Side-chain replacements in a minibinder against a Leifsonia xyli MutT-like domain protein

A tryptophan, set in a strand near leucines and a phenylalanine, was the most distinctive residue of the site on the target, a MutT-like domain protein from Leifsonia xyli subsp. xyli. All structures and outcomes here were computed, and none was tested by experiment.

Target sequence: MQQIPYVTALITDASGRILLGRHTRDQLWGTIGGALKTEEDPRLGLSREVFEELSIEVEVGRLLNAHCGPLTTTTYESGDVVNVLALVYECSMTDPAAALTLDETEISEANWFTEA

Starting binder, 94 residues: MAPISIDSLLERFDDEDFFLFIVIVLAYGLEQIEDFLEENKDNTDLIKKLLRLLQRAAERLKKNSKSGDPDGVMSQIAEKVAEKMVEIVQRYLS

Predicted complex (target, then binder):
Amino acid sequence: MQQIPYVTALITDASGRILLGRHTRDQLWGTIGGALKTEEDPRLGLSREVFEELSIEVEVGRLLNAHCGPLTTTTYESGDVVNVLALVYECSMTDPAAALTLDETEISEANWFTEA
Amino acid sequence: MAPISIDSLLERFDDEDFFLFIVIVLAYGLEQIEDFLEENKDNTDLIKKLLRLLQRAAERLKKNSKSGDPDGVMSQIAEKVAEKMVEIVQRYLS
């Protein structure tokens, strides 16, 4: 069984909005993130993933949660078993006015969502 | 810190928005769902709304899940977590 370390960003702004991306593969909205490279620091890896996908710089803040267990284990159709260790970080844009440029191979749409 | 409460997410994300599930799972975890249910156990309408959103999220994730792709792993995991959340919420309503 292979374990994949995964980092994802809950990007918020000062008014409490959350930035979400619509993933090109499944067209579902979610947070921005990706798998860490070998020996990569989680916070630097998350900054890299956000920049690759949205072309913005974020400050990676506190770790909000870490998920690992039977629910983060899945089996590919090939029969390979994978477990994900998911680390969720609070993030904010270093420049709140920065424009987003999407990597459309990963993210088809991005919007800010408010709790109203 | 919790920049957004589950109550606020449910109000913002009616039946058609499935990212509520992703945000709740990734930011708050299953423990937060159980705490929310205990705090709101007398508000049956709110709990039923949560159940409906989770069931629709799980159904949509199941239709869109693909195997054999690293990006698809998170969708499969999200589906399993959504199904577990449905179980938890259903137990509170029974």

The binder met the target mainly through helices 2 and 5. Each mutant was made from the best design so far, called the baseline, and compared with it.

Mutant 1. The thing to know about Lys80 to Glu is that it weakened the predicted interaction. In helix 5, the binder's Lys80 had rested against target Leu71 and hydrogen-bonded to the backbone of Pro70 and Thr73. The mutant could not be placed reliably on the target. Glutamate is shorter and cannot donate to backbone carbonyls, which probably explains the loss. Lys80 was kept.

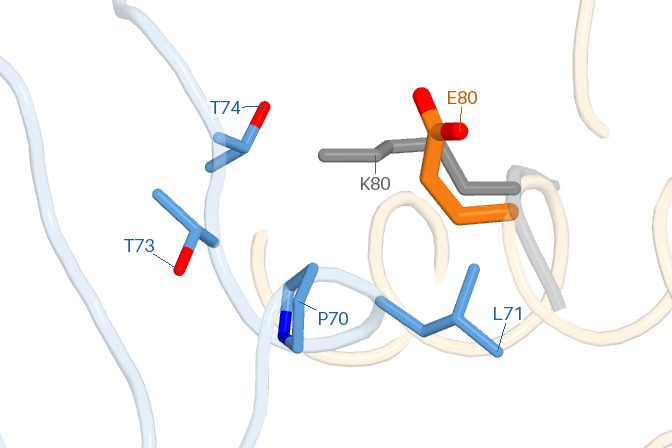
Lys80 to Glu, overlaid on the baseline pose near Pro70, Leu71 and Thr73, with the old side chain gray, the new one orange and target residues blue. Only one of the repeated predictions is pictured each time, with dashes for its possible hydrogen bonds; the description keeps to bonds found in a majority of the models.

Mutant 2. Phe19 to Trp was computed to be unfavorable for binding. The binder's Phe19, in helix 2, had nestled among target Leu20, Trp29 and Phe113, whereas the mutant had no dependable binding position. Tryptophan is also aromatic, so its larger size or different shape was the likelier problem in this hydrophobic patch. The baseline stood.

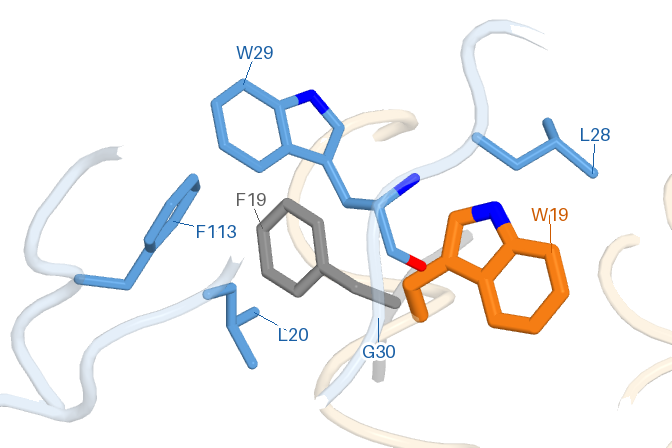
Phe19 to Trp beside target Leu20, Trp29 and Phe113.

Mutant 3. With Asp69 changed to Gly, predicted binding was about the same. This binder loop residue had formed a salt bridge with target Arg25, while glycine only grazed Tyr76. The ion pair apparently added little, as often happens where water competes for both charges. The replacement was not adopted.

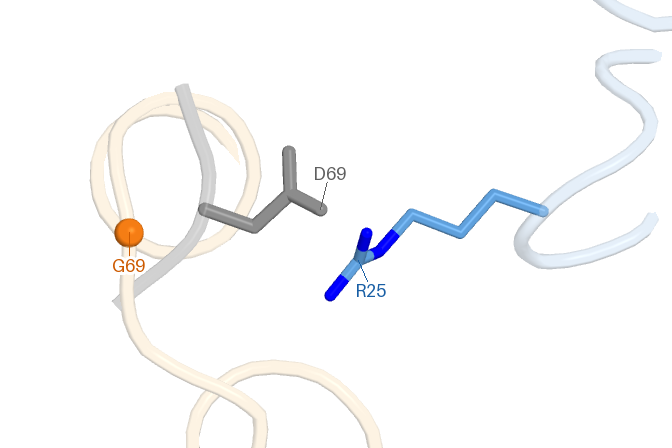
Asp69 to Gly near target Arg25.

Mutant 4. Ile4 to Tyr was classed as neutral for predicted affinity. In the binder's N-terminal loop, isoleucine had lain against target Ile18 and Glu115. Tyrosine kept Ile18 and exchanged Glu115 for Leu10. The ring found nonpolar company but brought no clear advantage, and Ile4 remained.

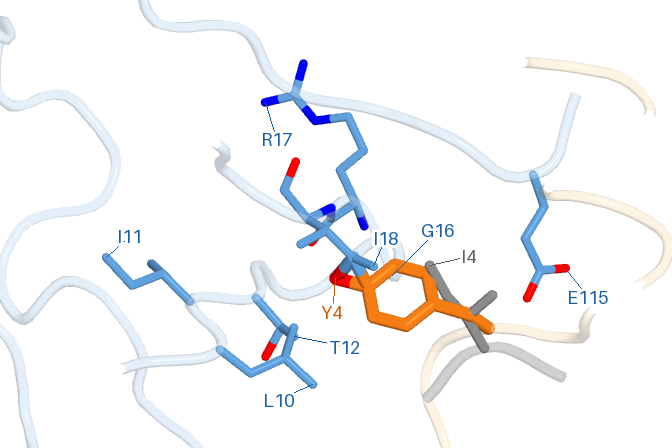
Ile4 to Tyr near target Leu10, Ile18 and Glu115.

Mutant 5. Phe19 to Ile together with Val73 to Gln weakened the modelled interaction. The binder's Phe19 had contacted target Leu20, Trp29 and Phe113, and Val73, in helix 5, had leaned on Thr74 and Tyr76. The mutant's position was too uncertain to assign contacts. Losing the ring or replacing a compact nonpolar group with an amide could each have hurt, but their effects could not be separated. Both were dropped.

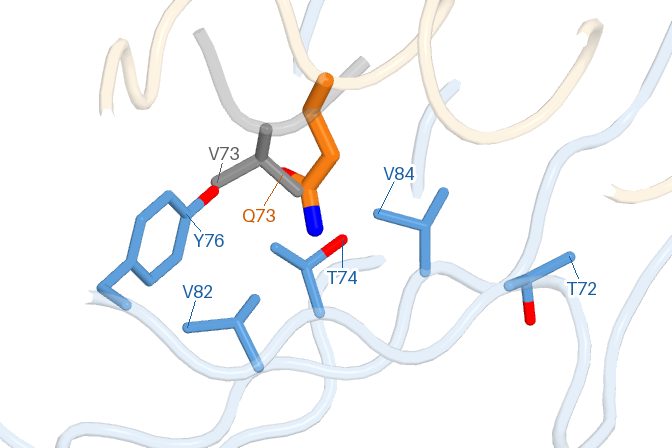
Val73 to Gln near target Thr74, Tyr76 and Val84.

Mutant 6. Val25 to Ser had no appreciable effect on computed binding. The backbone of this helix 2 residue had hydrogen-bonded to target His67, and serine made no lasting contact. Elsewhere, the binder's Asn64 settled against target Asp26 and hydrogen-bonded to its backbone, perhaps offsetting the loss. The baseline was unchanged.

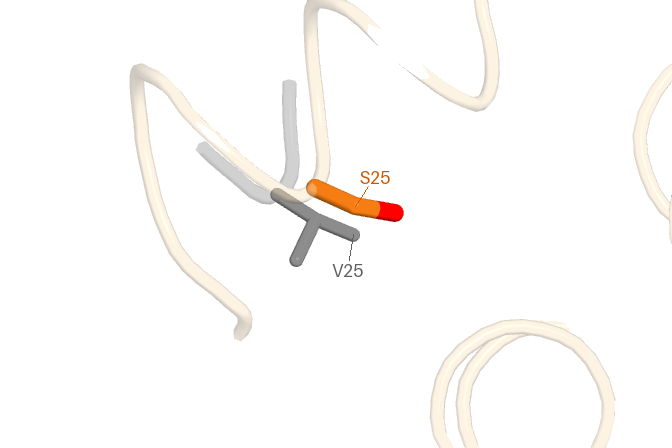
Val25 to Ser, with no target residue close enough to be drawn.

Mutant 7. If Pro3 were changed to His, binding would probably be unaffected. Proline, in the binder's N-terminal loop, had only brushed target Thr12 and Glu115, and histidine brushed Glu115 alone. Neither side chain seemed engaged enough to matter, and Pro3 stayed.

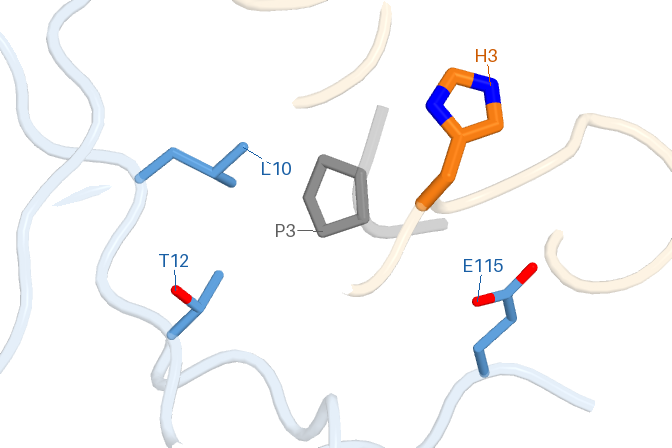
Pro3 to His near target Thr12 and Glu115.

Mutant 8. The prediction for Ile22 to Leu was affinity-neutral. Neither isomer held a persistent target contact from this position in helix 2, although the binder's Asn64 gained one with target Asp26. The replacement preserved size and hydrophobicity, which fitted the lack of change. It was not carried forward.

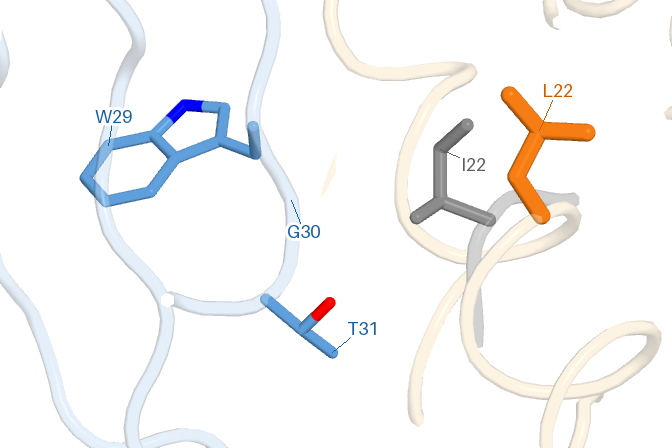
Ile22 to Leu near target Trp29, Gly30 and Thr31.

Mutant 9. Leu61 to Asp with Asn64 to Gln weakened the predicted interaction. Both binder residues lay in helix 4 and had lightly touched target Leu28, with Asn64 also reaching Asp26. No trustworthy arrangement of the complex emerged. A carboxylate beside a leucine, or disruption of the binder's own packing, may have been responsible, but neither replacement was tested alone. The pair was discarded.

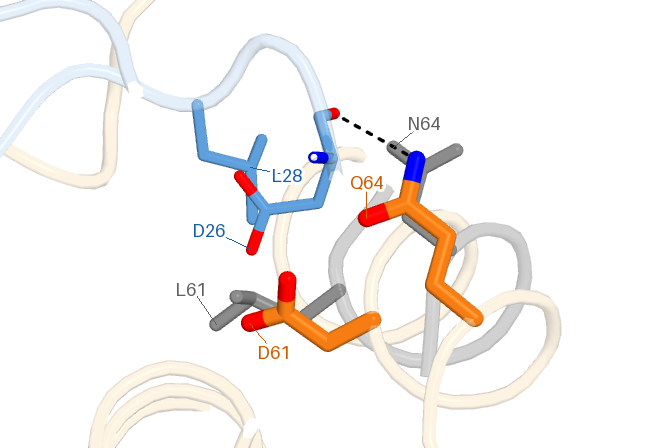
Leu61 to Asp and Asn64 to Gln near target Asp26 and Leu28.

Mutant 10. Ile77 to Lys was strongly unfavorable for modelled binding. From helix 5, the binder's isoleucine had fitted against target Thr72, Thr74 and Val84, and the mutant could not be positioned with confidence. These branched side chains offered no counter-charge, so lysine probably lost the close fit and paid to bury its amino group. Ile77 was retained.

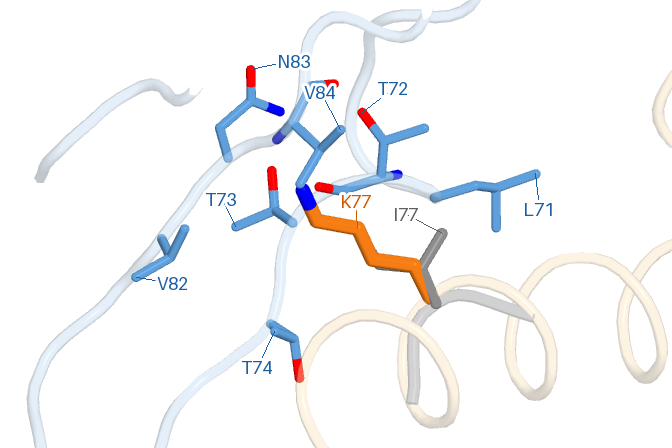
Ile77 to Lys, overlaid on the baseline pose near target Thr72, Thr74 and Val84.

Mutant 11. Changing Ile4 to Leu left expected binding essentially untouched. The binder's isoleucine had met target Ile18 and Glu115, while leucine met Leu10 and Ile18, as tyrosine had. Similar results with three differently shaped side chains suggested a forgiving position. The baseline stood.

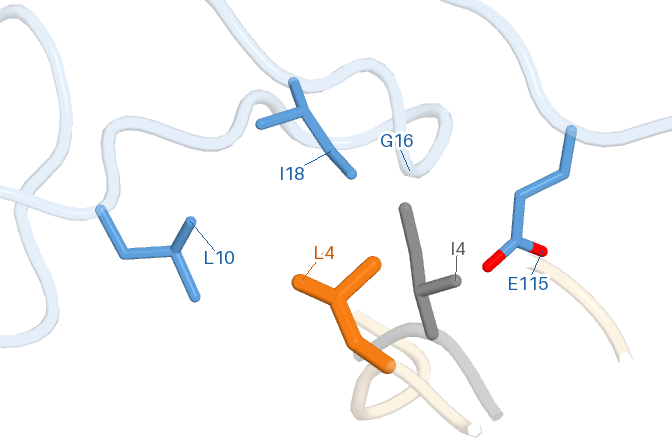
Ile4 to Leu near target Leu10, Ile18 and Glu115.

Mutant 12. Ser8 to Lys was classed as affinity-enhancing in the prediction. Serine, in binder helix 1, had sat against target Glu115, but lysine kept no regular target contact, so the contacts did not explain the gain. Longer-range attraction to the acidic target or a steadier helix was possible. This mutant became the baseline.

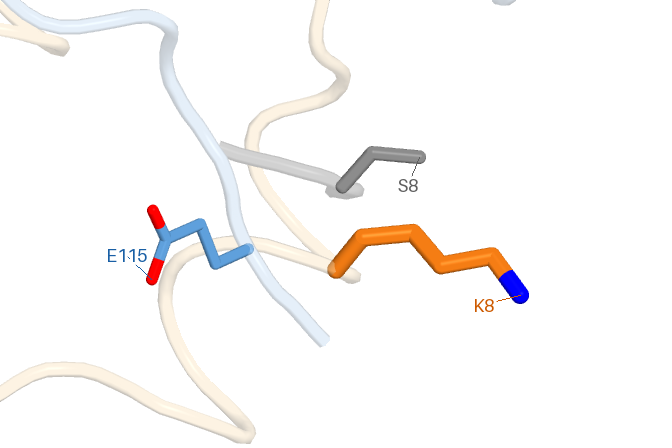
Ser8 to Lys near target Glu115.

Mutant 13. Leu9 to Met combined with Ser75 to His weakened the computed interaction. Position 9, in binder helix 1, had no sustained target contact before or after. In helix 5, Ser75 had skimmed target Asp26 and Leu28, whereas histidine hydrogen-bonded to Asp26 and pressed against His23 and Leu28. The binder's Met1 gained a backbone hydrogen bond to target Arg62, and Met74 reached Ala86. However, binder Val23 lost target Thr31, and binder Asp71 came near the like-charged target Glu106. These shifts may have outweighed the new contacts, though neither replacement could be singled out. Neither was kept.

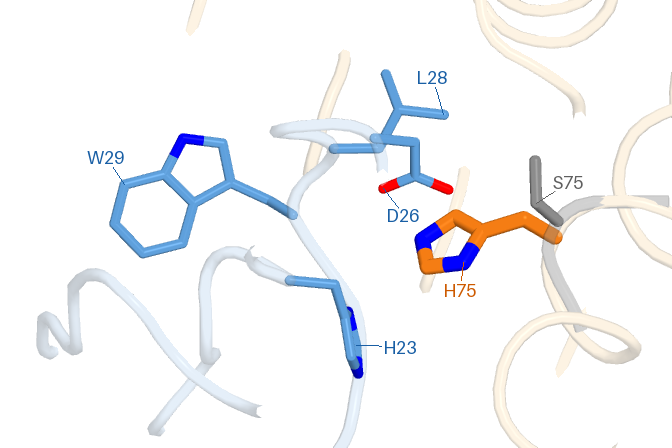
Ser75 to His near target His23, Asp26 and Leu28.

Mutant 14. Met1 to Ser with Val81 to Phe was strongly favorable for predicted binding. Neither original binder residue had held a steady target contact. Ser1 just reached target Arg62, while Phe81 extended from helix 5 onto His67 and Leu71. The binder's Lys84 also gained contact with Leu71, and Ile4 lost target Ile18. A ring covering surface beyond valine's reach was the more plausible explanation, but it was not tested separately. Both replacements joined Lys8 in the new baseline.

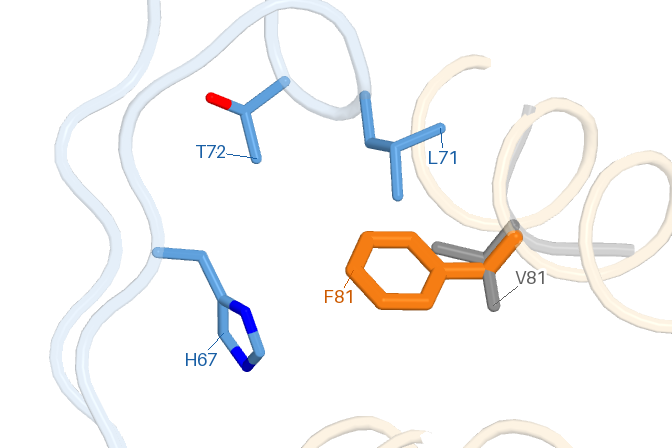
Val81 to Phe beside target His67, Leu71 and Thr72.

Mutant 15. If Leu20 of the binder were changed to Met, binding would probably be much the same. Both side chains lay against target Phe113 from helix 2, and the binder's Pro70 gained a contact with target Tyr76. Either flexible nonpolar group seemed adequate against the aromatic ring. Leucine was kept.

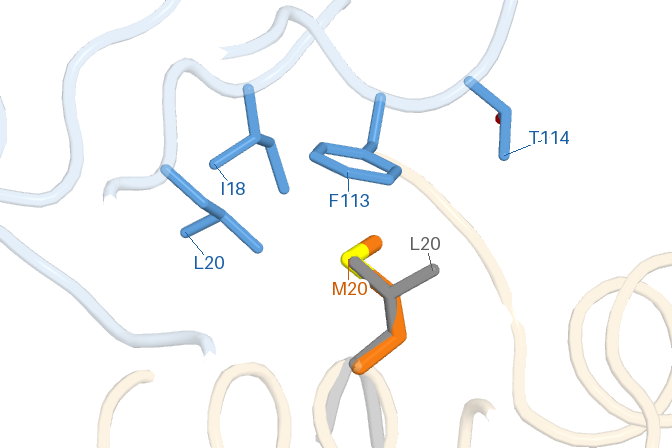
Binder Leu20 to Met near target Ile18, Leu20 and Phe113.

Mutant 16. Asn43 to Asp with Ser75 to His was neutral for modelled affinity. Binder loop position 43 had no stable target contact in either form. Histidine again replaced serine's glancing contacts with a hydrogen bond to target Asp26 and a closer fit against Leu28. It had now accompanied both a loss and a tie, with different partners and baselines, so its added contacts showed no evident benefit. The pair was not adopted.

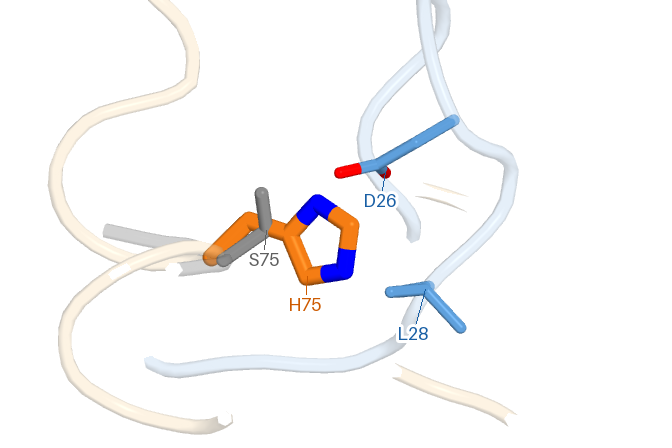
Ser75 to His near target Asp26 and Leu28.

Mutant 17. Arg12 to Pro with Leu61 to Glu greatly weakened the predicted interaction. The binder's Arg12 had rested on target Thr114, a contact proline lost. Leu61, by now seated against target Leu28, gave way to a glutamate that scarcely reached it. Binder Ile4 replaced Pro3 against target Ile18, and binder Arg60 moved onto Leu28. Proline could have distorted helix 1, and glutamate was a poor match for leucine, but their shares were unknown. Both were rejected.

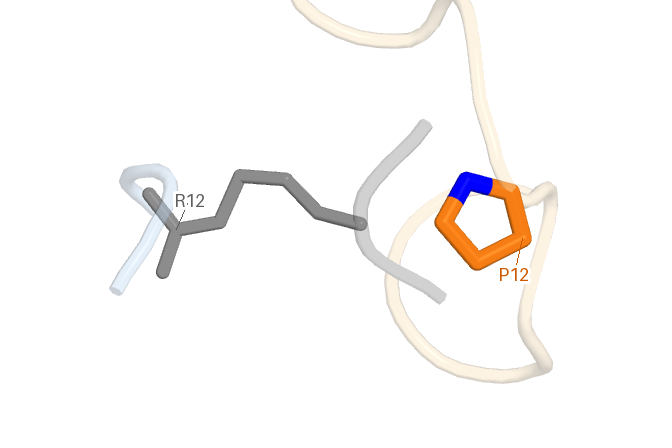
Arg12 to Pro, with the old binder overlaid on the new pose and no target residue close enough to be drawn.

The best design was mutant 14, carrying Met1 to Ser, Ser8 to Lys and Val81 to Phe. Its predicted binding was far better than the starting binder's, and its interface was modelled with confidence.

Final sequence: SAPISIDKLLERFDDEDFFLFIVIVLAYGLEQIEDFLEENKDNTDLIKKLLRLLQRAAERLKKNSKSGDPDGVMSQIAEKFAEKMVEIVQRYLS

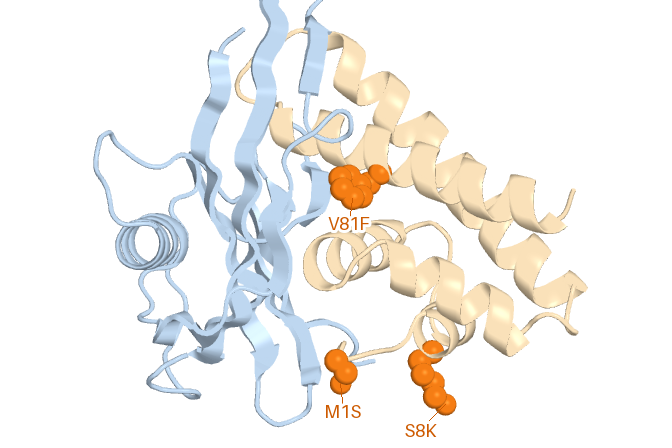
The final complex, with the target pale blue, the binder pale orange and the side chains that differ from the start shown as orange spheres.

The predictions favored a binder that covered two largely nonpolar areas. At one, binder Phe19 met target Leu20, Trp29 and Phe113, supported by binder Val23 and by leucine or methionine at position 20. At the other, helix 5 supplied a branched hydrophobic Ile77 against target Thr72 and Val84, and a long hydrogen-bond donor, Lys80, against Leu71 and the Thr73 backbone. An aromatic Phe81 over target His67 and Leu71 was part of the largest gain. Lysine was preferred to serine at binder position 8, without a direct contact. The binder's Asp69 salt bridge appeared dispensable, and positions 3, 4, 22 and 25 tolerated the replacements tried.

The predictions argued against lysine at binder position 77, glutamate at 80 and tryptophan at 19. On evidence from paired replacements only, they also discouraged an acid at 61 facing target Leu28, proline at 12, and isoleucine at 19 combined with glutamine at 73.